# Reshaping a minibinder for a bacterial dehydratase

A tryptophan sits in a β-strand of a putative bacterial pterin-4-alpha-carbinolamine dehydratase, just past a loop carrying two histidines. This protein is our target, and the starting design is a 63-residue minibinder.

Target sequence: MTEILNDADRDALLAELGPKGWTLTDDGKGIQCQFKFGTFPEALGWMVRMGIIAEKMNHHPEWTNVYNRVDVTLTSHDAGGLTTLDAKLARKMSAD

Starting binder: RDERALRELIAEDPPIARRVVRKFLAQMREAMREAARRLRNGEVRDEEDLIEAFRMRFTWDDQ

Co-folded model of the target and the binder:
Amino acid sequence: MTEILNDADRDALLAELGPKGWTLTDDGKGIQCQFKFGTFPEALGWMVRMGIIAEKMNHHPEWTNVYNRVDVTLTSHDAGGLTTLDAKLARKMSAD
Amino acid sequence: RDERALRELIAEDPPIARRVVRKFLAQMREAMREAARRLRNGEVRDEEDLIEAFRMRFTWDDQ
Repeated sequence: MTEILNDADRDALLAELGPKGWTLTDDGKGIQCQFKFGTFPEALGWMVRMGIIAEKMNHHPEWTNVYNRVDVTLTSHDAGGLTTLDAKLARKMSAD
Repeated sequence: RDERALRELIAEDPPIARRVVRKFLAQMREAMREAARRLRNGEVRDEEDLIEAFRMRFTWDDQ
């Protein structure tokens, strides 16, 4: 079940993922991270893998690719806050 | 590079993988069309312009 993270869980998530580059969005309702790769094929391959994971979760990032960089924002538009799905996907993206 | 991980993801649900690849191919086609247009119009003059010409943006809810 998708749940909005309470303050403690959100703080724990940011403490876990902050060292990996994740920050809270300005409105506090999402998290964002920039990923850099050595080449464009590496960035594209990573995006395909994460896209398959996201599609299986039915939870998709807002992301932009420019050559070897991928800018990712995870939000749960319907929930009005950061959710367990945002956390789960962020962890998978950072584990790769 | 990480071919094994990709093969595992594809094998778990081939229709999902196909749908994802189609979305990426469509966006790549649009980005290349836009890059070609910028090159023809003389809008690519430095590295930053070239990088911007290949911008790909993905949204799932609107399309």

The structures here are computed rather than measured, as is every verdict on whether binding improves, weakens or holds. Each variant is built on the template, meaning the best design so far.

## Asp61Pro

Asp61Pro, in a binder loop, is predicted to be neutral. The starting design cannot be placed reliably on the target, while in the variant the proline just grazes the target's His60. The starting design remains the template.

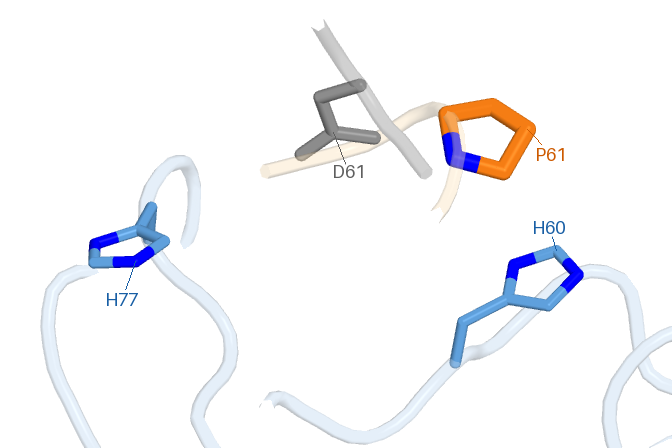
Asp61Pro beside target His60 and His77, with the old side chain gray, the new one orange and target residues blue. Only one of the repeated predictions is pictured each time, with dashes for its possible hydrogen bonds; the text goes by what most predictions agree on, which may be fewer bonds.

## Leu6Ala

Leu6Ala gives a predicted loss. It removes most of a hydrophobic side chain from the binder's first helix, but neither version has a dependable pose, so no particular contact can be blamed.

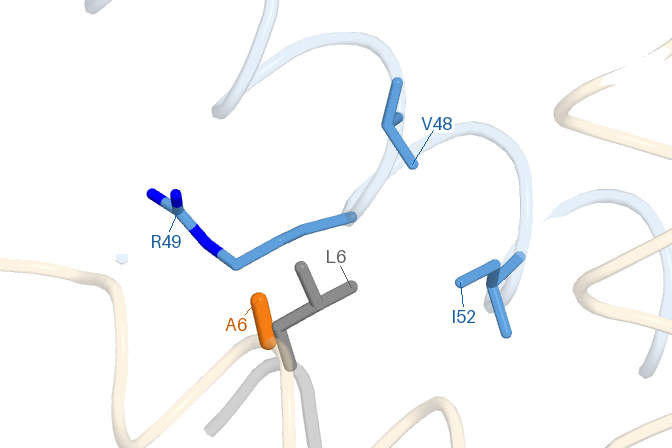
Leu6Ala with target Val48, Arg49 and Ile52.

## Leu6Ala + Phe54Thr + Arg55Asn + Arg57Tyr

Together, these substitutions are predicted to be deleterious. Besides trimming Leu6, they remove two positive charges and reshape the stretch from the binder's third helix into its strand. The pose stays uncertain, and their effects cannot be separated.

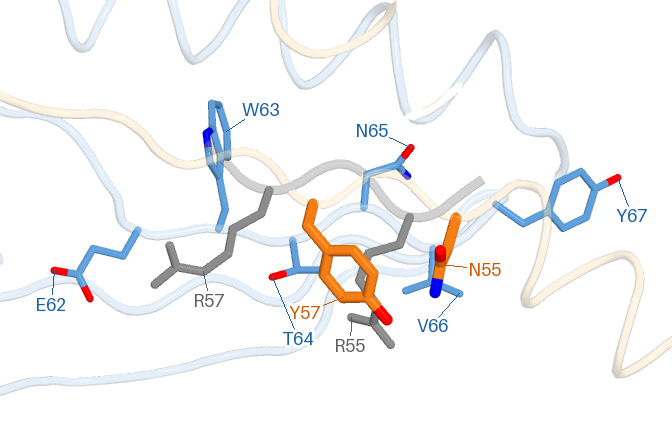
Arg55Asn and Arg57Tyr alongside target residues Glu62 through Tyr67.

## Glu12Arg

Reversing a charge in the binder's first helix with Glu12Arg brings a predicted loss. There are no trustworthy contacts, before or after, to explain it.

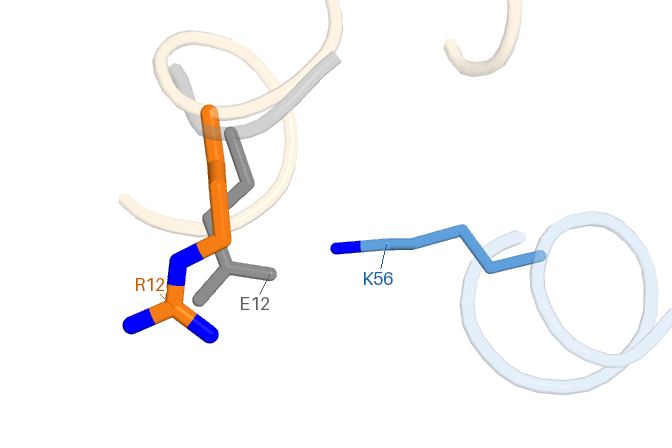
Glu12Arg near target Lys56.

## Arg57Tyr + Trp60Ile

This pair is predicted to be deleterious. The binder's strand trades a charge for an aromatic ring while the following loop loses its tryptophan. With the pose still unresolved, the cause remains open.

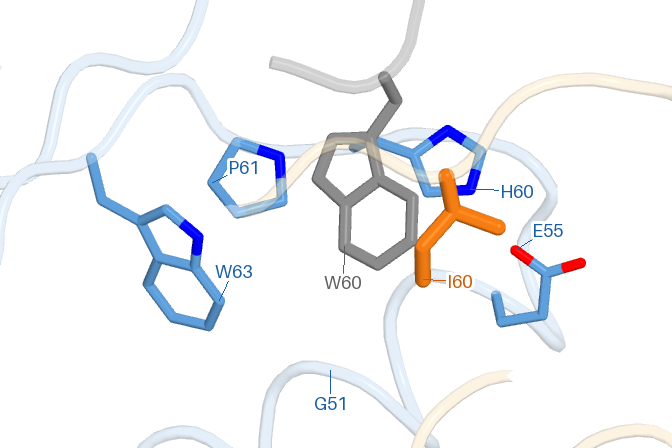
Trp60Ile with target Glu55, His60, Pro61 and Trp63.

## Glu12Tyr

Glu12Tyr is also a predicted loss, again without a settled pose. Both replacements at this binder position remove a negative charge, which suggests that the charge itself is useful.

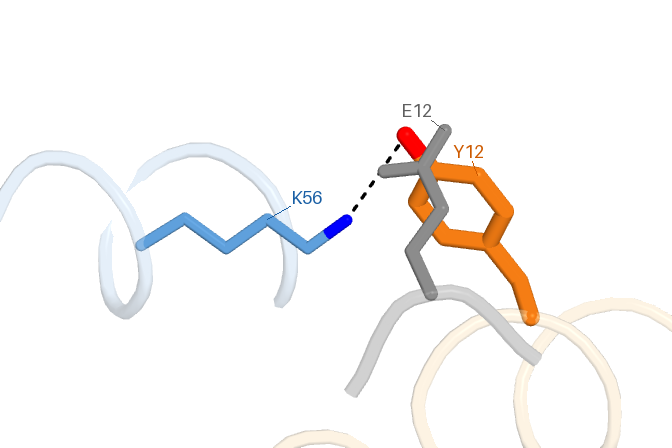
Glu12Tyr near target Lys56.

## Phe24Met

Phe24Met leaves predicted binding essentially unchanged. Methionine keeps this position in the binder's second helix hydrophobic, which may be why it is tolerated, though neither version docks convincingly. The template keeps phenylalanine.

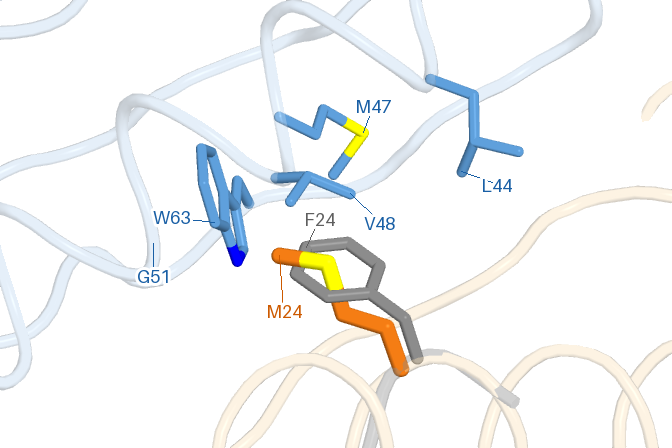
Phe24Met among target Leu44, Met47, Val48 and Trp63.

## Asp2Pro

Asp2Pro is predicted to be beneficial and becomes the template. The binder now takes a defined pose, with the proline in its opening loop lightly brushing the target's Arg49. So faint a contact explains little, though proline may help by restricting the backbone.

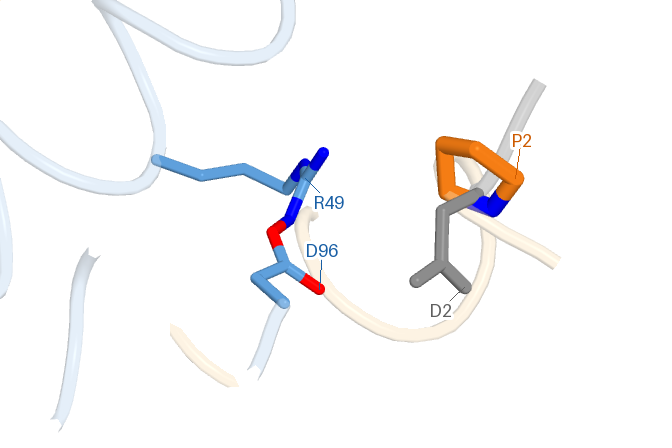
Asp2Pro with target Arg49 and Asp96.

## Arg1Glu

The prediction for Arg1Glu is neutral, and the template stands. Neither side chain at the binder's tip holds a lasting contact with the target, which fits the indifference to charge.

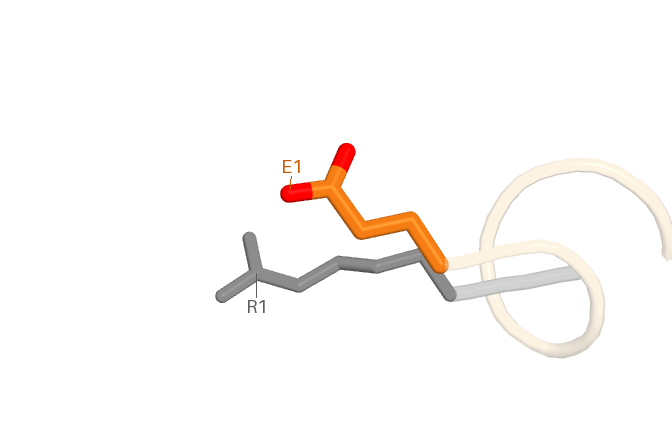
Arg1Glu, with no target residue close enough to draw.

## Trp60Leu

Trp60Leu produces a predicted loss. In the template, the binder's loop tryptophan rests against the target's His60; with leucine, the pose becomes uncertain. A flat aromatic ring may suit the histidine better than a branched aliphatic group does.

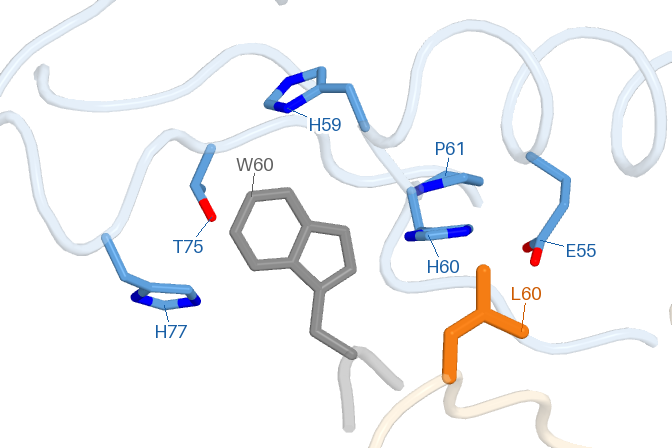
Trp60Leu laid onto the template's pose, near target His59, His60, Pro61 and His77.

## Glu3Gln + Phe54Tyr

These two substitutions are predicted to be neutral and are not kept. Binder position 3 has no persistent partner in either form, and both rings at position 54 only skim the target's Asn65, so the added hydroxyl seems to have little to do.

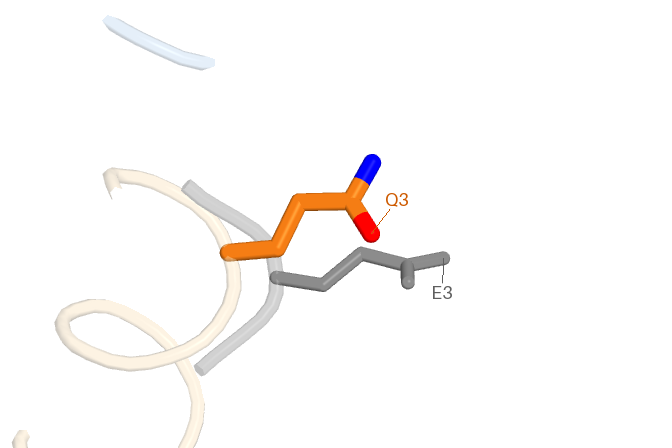
Glu3Gln, with no target residue within drawing range.

## Leu6Ile + Arg19Pro

A large predicted loss follows from this pair. In the template, binder Leu6 lies against the target's Arg49, and binder Arg19 both touches the target's Glu55 and forms a salt bridge with it. The variant has no reliable pose. Proline cannot make that bridge and probably disturbs the second helix, although isoleucine may share the blame.

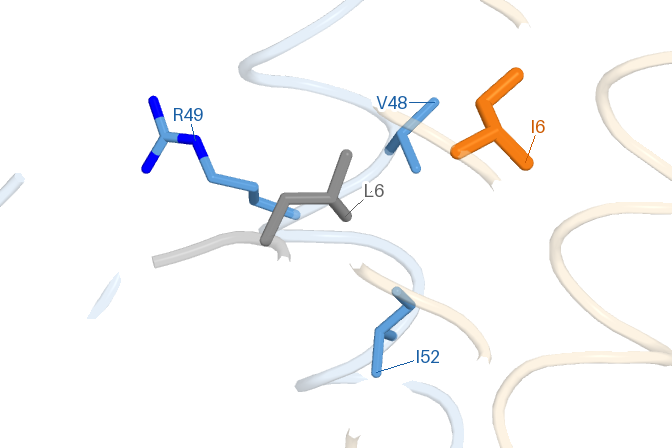
Leu6Ile laid onto the template's pose, with target Val48, Arg49 and Ile52.

## Leu6Phe

Leu6Phe is predicted to be deleterious. Leucine's fit against the target's Arg49 gives way to an uncertain pose. Since the smaller alanine also fares poorly, this spot appears to prefer leucine's size and shape.

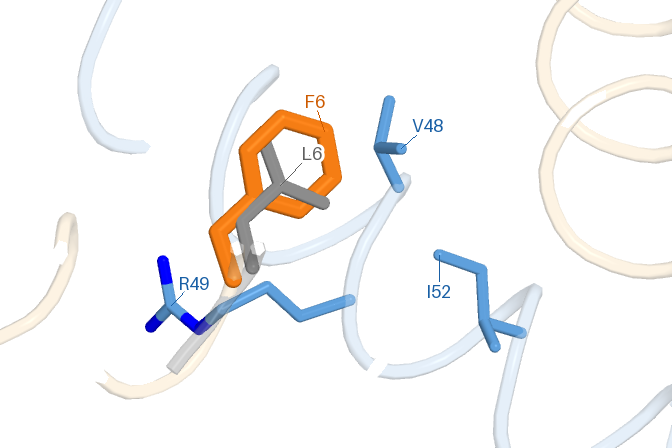
Leu6Phe with target Val48, Arg49 and Ile52.

## Ile51Gln + Trp60Phe

This pair yields a large predicted gain and becomes the template. Position 51, in the binder's third helix, shifts its contact from the target's Val66 to Tyr67, while binder position 60 moves from the target's His60 to His77. Glutamine may suit the partly polar tyrosine, and phenylalanine offers a histidine a more compact aromatic face. Neither is tested alone, so the credit belongs to the pair.

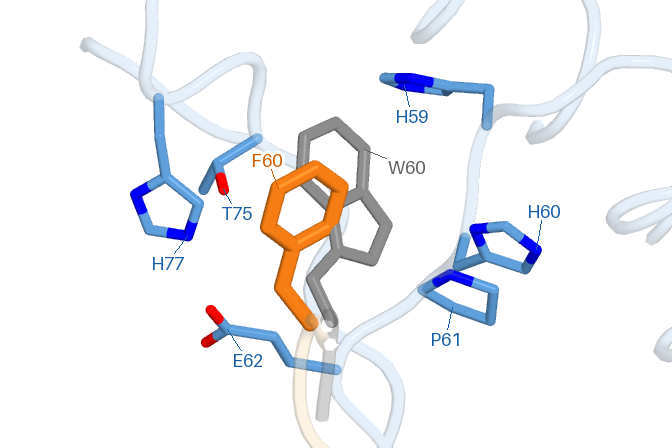
Trp60Phe with target His59, His60, Pro61 and His77.

## Phe58Val

Phe58Val is predicted to be deleterious. In the binder's strand, Phe58 leans on the target's Trp63 and pairs with it through a backbone hydrogen bond. Valine keeps both interactions and adds another hydrogen bond, but elsewhere binder Lys23 loses its salt bridge to the target's Glu55. The smaller side chain may cover the tryptophan less well and alter how the binder sits.

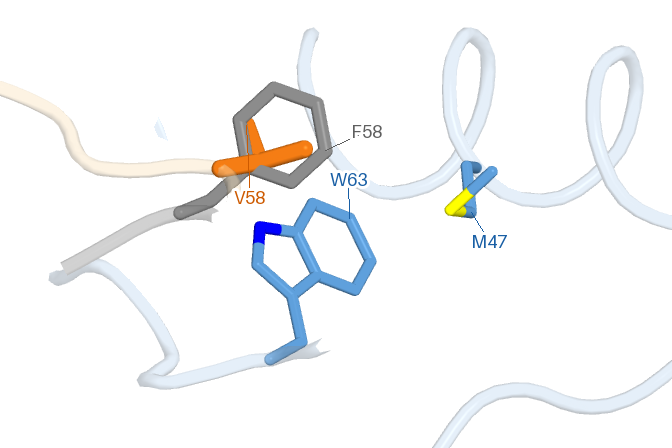
Phe58Val with target Met47 and Trp63.

## Glu3Gln + Val21Phe + Lys23Gln + Asp46Thr

The combination is predicted to be beneficial, and all four substitutions enter the template. In the binder's second helix, Phe21 reaches the target's Val48, where valine had no stable contact. Gln23 gives up the salt bridge to the target's Glu55 for a glancing touch, position 3 loses its faint contact with the target's Asp96, and loop position 46 stays unengaged. New hydrophobic packing is a plausible explanation, but no variant isolates it.

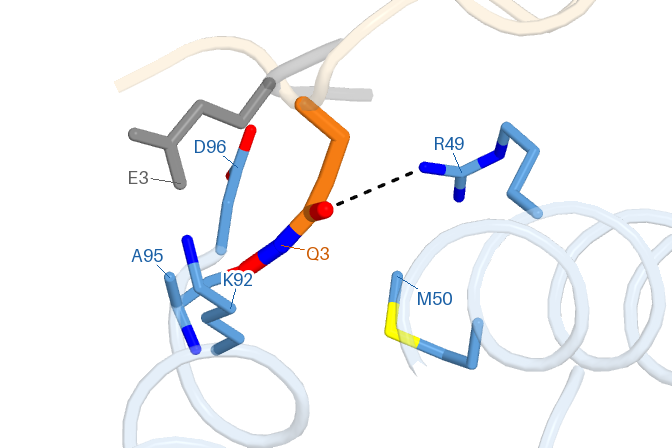
Glu3Gln with target Arg49, Lys92, Ala95 and Asp96.

## Arg1Glu + Gln3Glu + Phe58Val + Phe60Trp

This set is predicted to be strongly deleterious. Binder positions 1 and 3 still lack regular partners. Val58 keeps the contacts with the target's Met47 and Trp63 and adds a hydrogen bond, while Trp60 touches the target's Trp63 as well as His60.

Elsewhere, binder Phe24 leaves the target's Leu44 for Trp63, and binder Met56 loses the target's Phe40. The cost may lie in this rearranged hydrophobic packing, which the added contacts apparently do not offset.

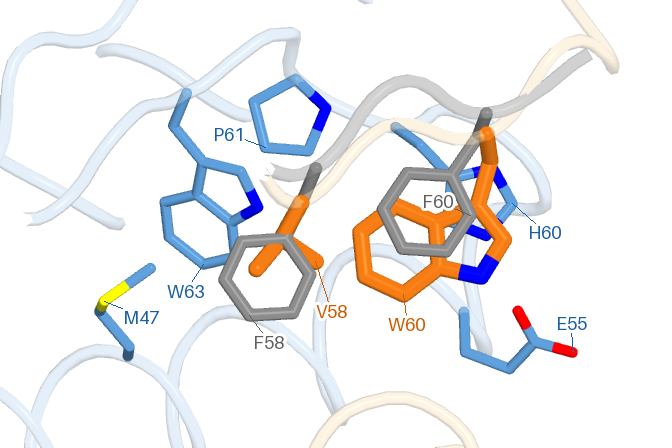
Phe58Val and Phe60Trp with target Met47, His60, Pro61 and Trp63.

## Asp61Pro

On this template, Asp61Pro is a predicted gain and is kept. Neither residue engages the target consistently, but the binder's terminal Gln63 now settles against the target's His59 and forms hydrogen bonds with His60, including its backbone. Proline may stiffen the tail in a useful shape. The same substitution is neutral in the starting design, so its value seems to depend on the surrounding interface.

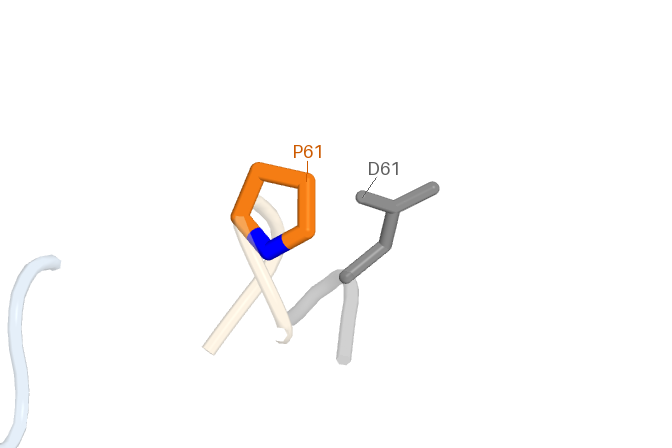
Asp61Pro, with no target residue near enough to show.

## The resulting design

That last variant is the best overall, with a confidently modelled interface and a large predicted gain over the start. It carries Asp2Pro + Glu3Gln + Val21Phe + Lys23Gln + Asp46Thr + Ile51Gln + Trp60Phe + Asp61Pro.

Final binder: RPQRALRELIAEDPPIARRVFRQFLAQMREAMREAARRLRNGEVRTEEDLQEAFRMRFTFPDQ

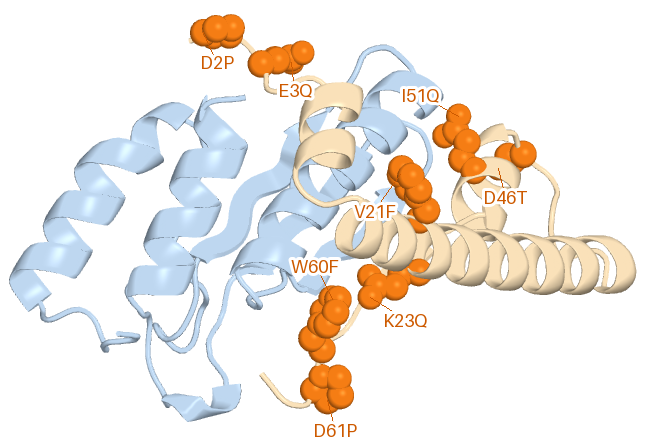
The final complex, with the target pale blue, the binder pale orange and side chains that differ from the start as orange spheres.

## What this target wants from a binder

Along the target's helical face, from Leu44 to Ile52, the predictions favor hydrophobic binder side chains: leucines at 6 and 9, valine at 20, and phenylalanines at 21 and 24, with methionine tolerated at 24 in the starting design. Complementary charges border this patch, as binder Glu12 pairs with the target's Lys56 and binder Arg19 with its Glu55.

At the target's strand, the favored design pairs backbones, binder Met56 with target Asn65 and binder Phe58 with target Trp63. These large nonpolar side chains also reach the target's Phe40 and Met47, respectively. The predictions further favor binder Gln51 against the target's Tyr67 together with binder Phe60 by its histidine loop. Prolines at binder positions 2 and 61 appear to help indirectly, the latter letting binder Gln63 form hydrogen bonds with that loop.

The predictions argue against resizing the binder's Leu6, removing the charge at 12, shrinking Phe58 or making position 60 aliphatic. Proline at helical position 19 also looks risky, although it is tested only in combination.